User: The target is the TfoX N-terminal domain-containing protein from Acidihalobacter.

Target sequence: MAKPHPDSEFVAYVLELMQPLGPVRARRMFGGHGLFLDDRMFALIVHGTLYLKTDDQNRKAFERHGLPPFSYTARNRVVSIAYHQAPEDSLEDADAMRAWAQSARAASLRAAR

Starting nanobody, numbered sequentially: QVQLQESGGGLVQAGGSLRLSCTVSGRTDNTILMGWFRQAAGKGREFVAAMNRSGSKTYHTDSVKGRFTISKDSAKNTMYLQMNSLKPEDTAVYYCAHLYLEDDDGILPLKYNWGQGTQVTVSS

Predicted complex (target, then binder):
Amino acid sequence: MAKPHPDSEFVAYVLELMQPLGPVRARRMFGGHGLFLDDRMFALIVHGTLYLKTDDQNRKAFERHGLPPFSYTARNRVVSIAYHQAPEDSLEDADAMRAWAQSARAASLRAAR
Amino acid sequence: QVQLQESGGGLVQAGGSLRLSCTVSGRTDNTILMGWFRQAAGKGREFVAAMNRSGSKTYHTDSVKGRFTISKDSAKNTMYLQMNSLKPEDTAVYYCAHLYLEDDDGILPLKYNWGQGTQVTVSS
């Protein structure tokens, strides 16, 4: 029987917290999990940290809270993607999570246009 | 397959306490969280609290933090929800649940096994 990924408990908790958005599903990606609604990724979990999709419309709210983008180093380059760390209080308050996750879902939907 | 049986519900006055129990039988390697949910009349089922397999990490919805405590007794295969400072808005059917991630060709939807529920009624 395969051993659960180290983040599985956090993934399950985040998925439960996000249920007001609809049937959010996780997918294993690299060393983490992508979170999907309607086959569109809007969030990412890596090493126990939740990141939410951003774009030009919602990024400033994350920046005002000091929430950095997910970045990694690949062959001497820092690569950032448009996913910013979720605020800590969103992990403790279902209403806060709903607001921040809906902002990420909106950004994901805009990207599809 | 996991089987879940709740007990400990009842009628209590506001400010009072109750302890719910959930006896768990069966085993699965895919158990991620055990939790408590509740459903008030005419409402959807809502999350109350959860804990991991070891009981070392717990989660509580904001409206019950400081009042409700999830715990377990591994020797008895029993999970508990200690409910203190009860309010009328806590009136609901309480369900224990087994939460797991089903691996469906790389897609991991969150899945639930539910108990039968136990009624908690908090009067003013």

Expert: All structures and changes in binding described here are computed predictions, with no measurement to confirm them.

User: The first step is L33I, in the nanobody's CDR1. What happens?

Expert: L33I is predicted to bind far worse than the starting design. The leucine rests against A12 and Y13 on a target helix, and with isoleucine no reliable binding pose emerges. The two are equally hydrophobic, but isoleucine branches closer to the backbone, so shape is the likely problem. L33 stays.

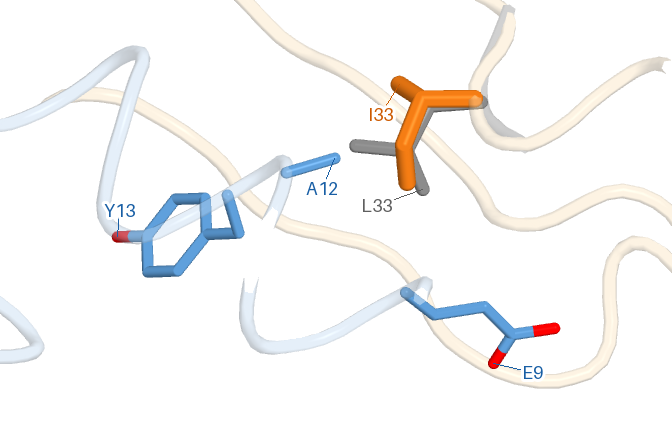
L33I, laid onto the earlier design's pose near target E9, A12 and Y13, with the old side chain gray, the new one orange and target residues blue. In every panel, a dashed line is a polar contact in that particular model; the text goes by what most predictions agree on, which may be fewer bonds.

User: What about G106A in CDR3?

Expert: It scores far below the starting design. The glycine only grazes target A26, R27 and R28, yet adding a methyl group leaves the complex without a dependable pose. Such faint contacts don't explain this. The loop may need a backbone conformation that glycine adopts more easily than other residues.

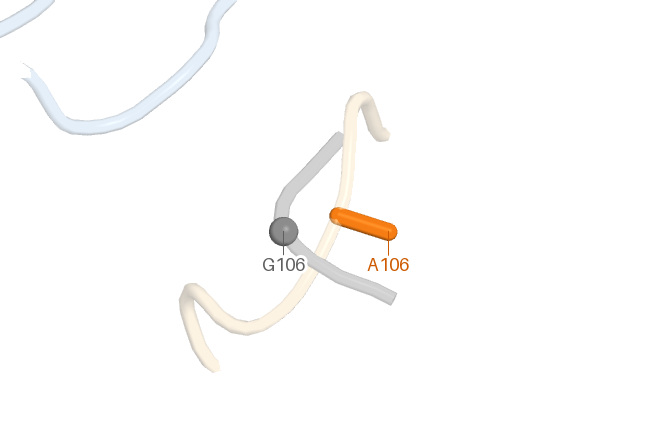
G106A, with no target residue near enough to be drawn.

User: How does Y112A, also in CDR3, fare?

Expert: This mutation is predicted to bind much worse. The tyrosine lies against target E16 and hydrogen-bonds to it. Alanine has neither the ring nor the hydroxyl, and the nanobody can no longer be placed with confidence. This step alone cannot say which loss matters more.

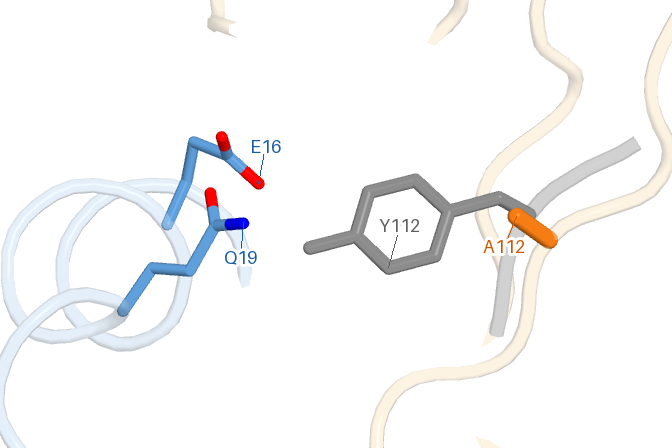
Y112A beside target E16 and Q19.

User: And I32T in CDR1?

Expert: I32T scores above the starting design and becomes the best design so far. The isoleucine touches target P4, S8, E9 and A12, and threonine keeps all but P4. A smaller, more polar side chain may be more comfortable beside the polar S8 and charged E9, although no new hydrogen bond appears.

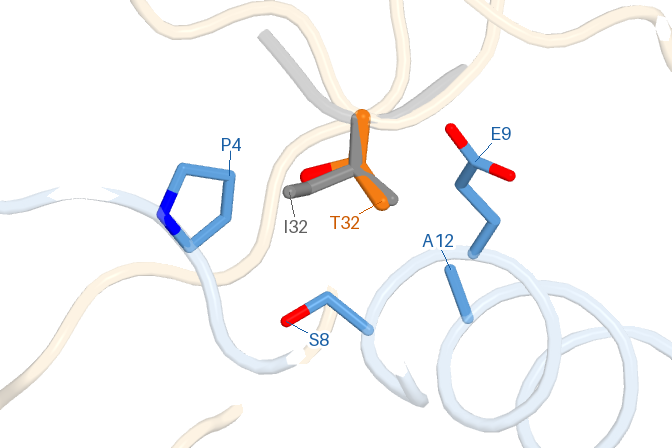
I32T with target P4, S8, E9 and A12.

User: With T32 carried forward, what does L110Q do?

Expert: It falls far below the best design so far. This CDR3 leucine sits against A12, L15 and E16 of the target helix, while the glutamine variant has no trustworthy pose. A12 and L15 offer a hydrophobic surface, where a polar amide would probably give up its bonds to water and get little back.

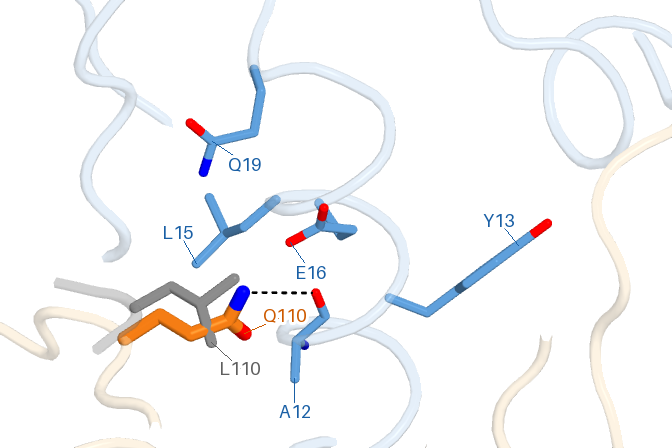
L110Q among target A12, Y13, L15, E16 and Q19.

User: What does Y112F give?

Expert: A design predicted to bind far worse, again with no convincing pose. Phenylalanine keeps the ring and lacks only the hydroxyl that hydrogen-bonds to target E16. That makes this a cleaner comparison than alanine, and it suggests that the hydrogen bond is an important part of what the tyrosine provides.

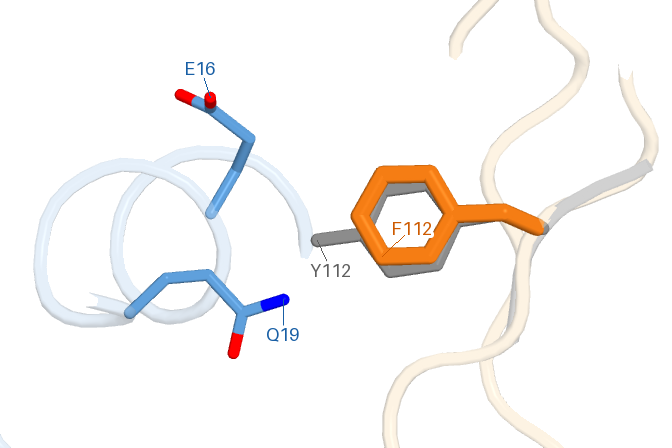
Y112F next to target E16 and Q19.

User: Next is L108I, in CDR3. How does it compare?

Expert: L108I is predicted to bind better, so it joins T32 in the best design so far. The leucine forms a backbone-to-backbone hydrogen bond with A26, on a target strand, and touches both A26 and R28. Isoleucine keeps the bond and the A26 contact but loses R28, so added contact is not the explanation. Side chains that branch at the beta carbon favor an extended backbone, which may help this stretch pair with the strand.

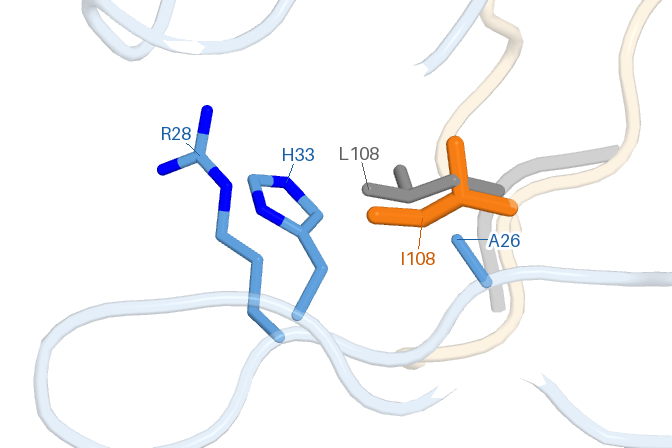
L108I with target A26, R28 and H33.

User: What happens with Y112N?

Expert: It scores far below the best design so far, and its pose is uncertain. Asparagine can donate a hydrogen bond, but it is much shorter than tyrosine and has no ring to lay against target E16. Together with the alanine and phenylalanine results, this suggests that the position needs both tyrosine's reach and its hydroxyl.

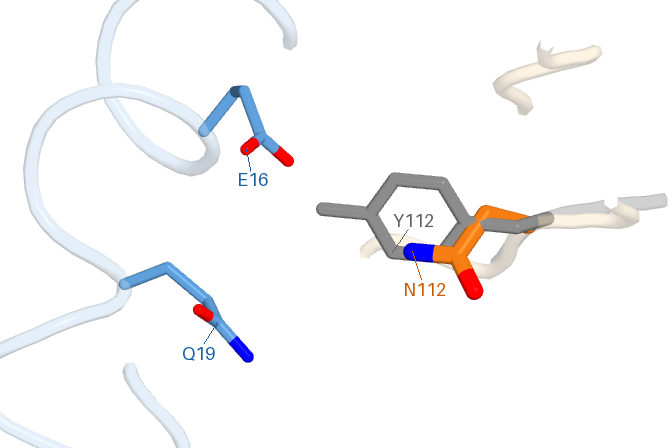
Y112N near target E16 and Q19.

User: And I108W?

Expert: Tryptophan is predicted to bind worse than isoleucine here. It preserves the backbone hydrogen bond and the contact with target A26, and it also reaches R28 and H33. Touching more of the target evidently need not help. The bulky ring may fit awkwardly, or the loop may miss isoleucine's preference for an extended shape. I108 stays.

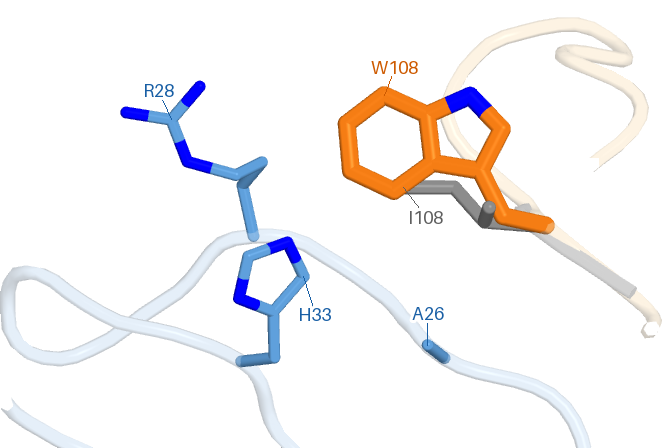
I108W against target A26, R28 and H33.

User: How does G106F turn out?

Expert: It is predicted to bind far worse than the best design so far. Glycine barely meets the target's A26 to R28 stretch, and phenylalanine yields no credible pose. Since both a small and a large side chain score so poorly, the loop probably depends on glycine's flexibility or its lack of a side chain.

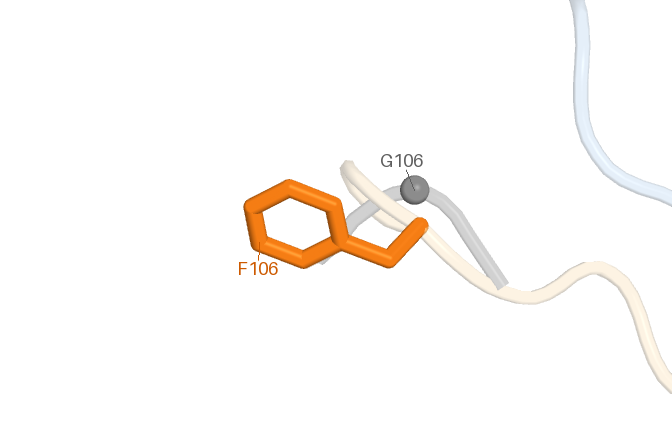
G106F, with no target residue within drawing range.

User: What about L101G, earlier in CDR3?

Expert: L101G lands far below the best design so far. The leucine covers target S8, V11 and A12, and without its side chain the nanobody has no well-defined placement. The mutation removes a hydrophobic contact and also makes the loop more flexible, and either could contribute.

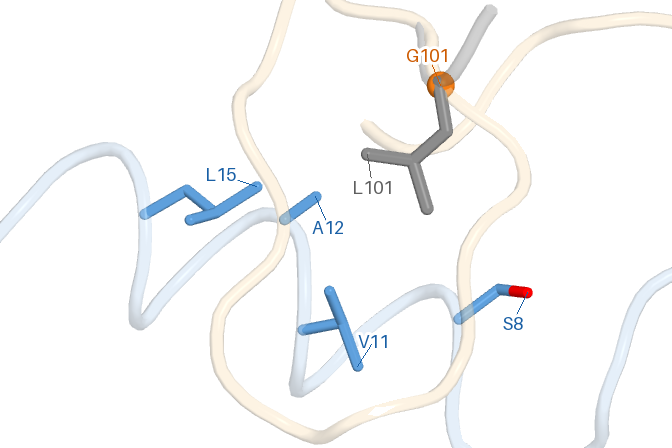
L101G, laid onto the earlier design's pose, with target S8, V11, A12 and L15.

User: What is the result of I108Q?

Expert: It scores below the best design so far. The backbone hydrogen bond to target A26 survives, but glutamine no longer nestles against that residue as isoleucine does. Elsewhere, the nanobody's I107 gains contact with target R27, while its L101 loses S8 and A12. The backbone bond persists with all four residues seen at 108, so the side chain seems to make the difference, with a compact, beta-branched hydrophobic one preferred.

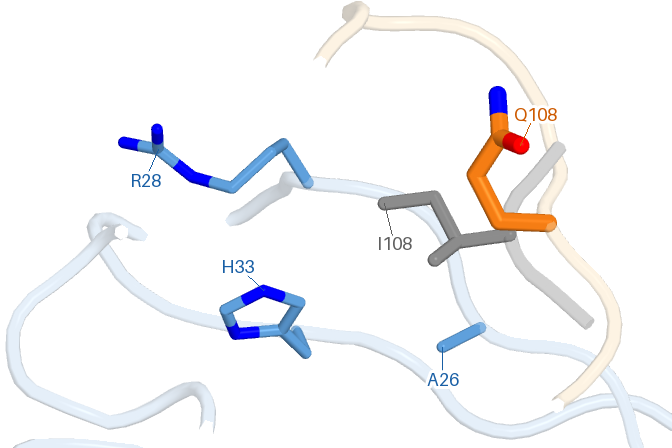
I108Q beside target A26, R28 and H33.

User: Over in CDR2, what does Y59L do?

Expert: Y59L is predicted to bind worse, so the tyrosine remains. It lies against target Y13, and leucine keeps that contact and adds L17, but the surrounding interface shifts. The nanobody's L33 loses target E9, and its F47 loses Y13. Its K65 trades a salt bridge with target E92 for a hydrogen bond to that residue's backbone. Its L99 gains contact with target E16, while its D62 comes near the similarly charged target D95. The aromatic ring may help seat this side of the nanobody, though no single change can be blamed.

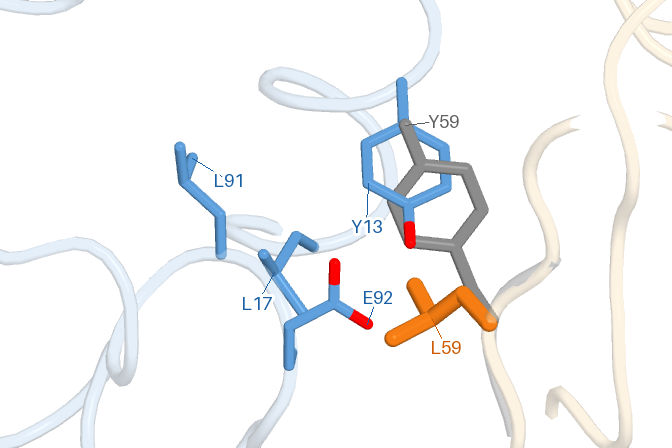
Y59L, with the old binder laid onto the new pose, near target Y13, L17, L91 and E92.

User: And P109T in CDR3?

Expert: P109T scores above the best design so far and takes its place, keeping T32 and I108. The proline only brushes target R25, whereas threonine settles against it. That closer fit may account for the gain. Threonine is also beta-branched and free of proline's ring constraint, which could suit a segment running along a target strand.

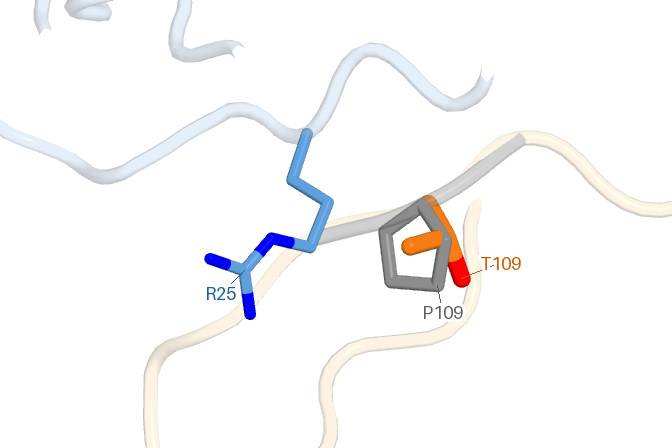
P109T next to target R25.

User: What does I107L change?

Expert: It scores about level with the best design so far, and I107 is retained. Isoleucine touches target R25, and leucine touches both R25 and R27. The extra contact brings no predicted benefit, which suggests that either hydrophobic shape can lie along these arginine side chains.

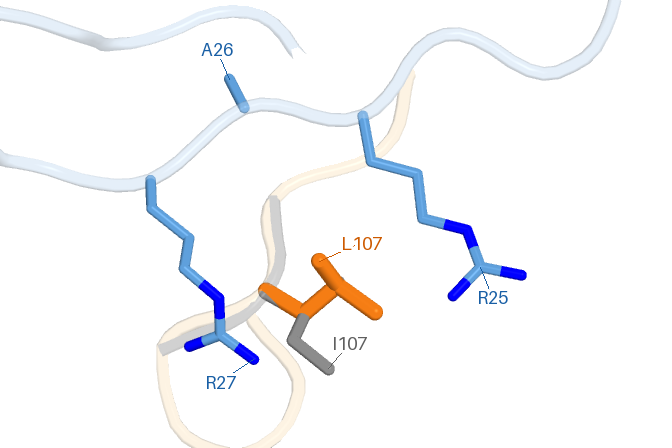
I107L with target R25, A26 and R27.

User: How about T32S?

Expert: It is predicted to bind about as well, and T32 stays. Threonine rests on target S8, E9 and A12, while serine only skims them. The nanobody's D62 also comes close to target D93, another negative charge. Since the looser contact has little effect, being small and polar may matter more at 32 than fitting tightly.

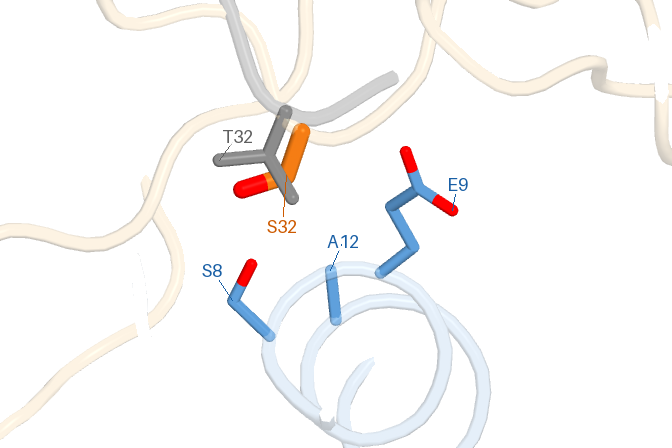
T32S beside target S8, E9 and A12.

User: Which design comes out best overall?

Expert: The one carrying I32T+L108I+P109T. It is predicted to bind far better than the starting design, and its interface is modelled with confidence. In that model, I108 touches target R28 as well as A26.

Final sequence: QVQLQESGGGLVQAGGSLRLSCTVSGRTDNTTLMGWFRQAAGKGREFVAAMNRSGSKTYHTDSVKGRFTISKDSAKNTMYLQMNSLKPEDTAVYYCAHLYLEDDDGIITLKYNWGQGTQVTVSS

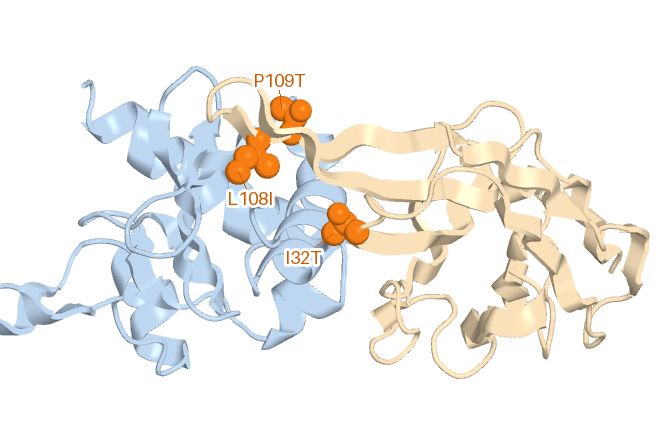
The whole final complex, with the target pale blue, the nanobody pale orange and the side chains that differ from the start as orange spheres.

User: So what does this target want from a binder?

Expert: The predictions favor a binder that covers the target helix from S8 to E16 and pairs with the strand around A26.

On the helix, they favor the nanobody's leucines at 33, 101 and 110, over a surface formed largely by target V11, A12, Y13 and L15. They also favor tyrosine at 112 to hydrogen-bond with target E16, tyrosine at 59 against target Y13, and a small polar residue at 32 beside target S8 and E9. The nanobody's F37 and F47 touch the helix too, and its N52 hydrogen-bonds to target E9, but these three are untested.

Along the strand, the predictions favor isoleucine at 108, with its backbone bonded to target A26, and threonine at 109 against target R25. Position 107 accepts isoleucine or leucine, while 106 does best as glycine.

The changes to avoid, by these predictions, are adding a side chain at 106, removing the hydroxyl or ring at 112, putting a bulky or polar residue at 108, replacing the ring at 59 with leucine, and reshaping, removing or making polar the leucines on the helix. Extra contacts alone are a poor guide to which design scores better.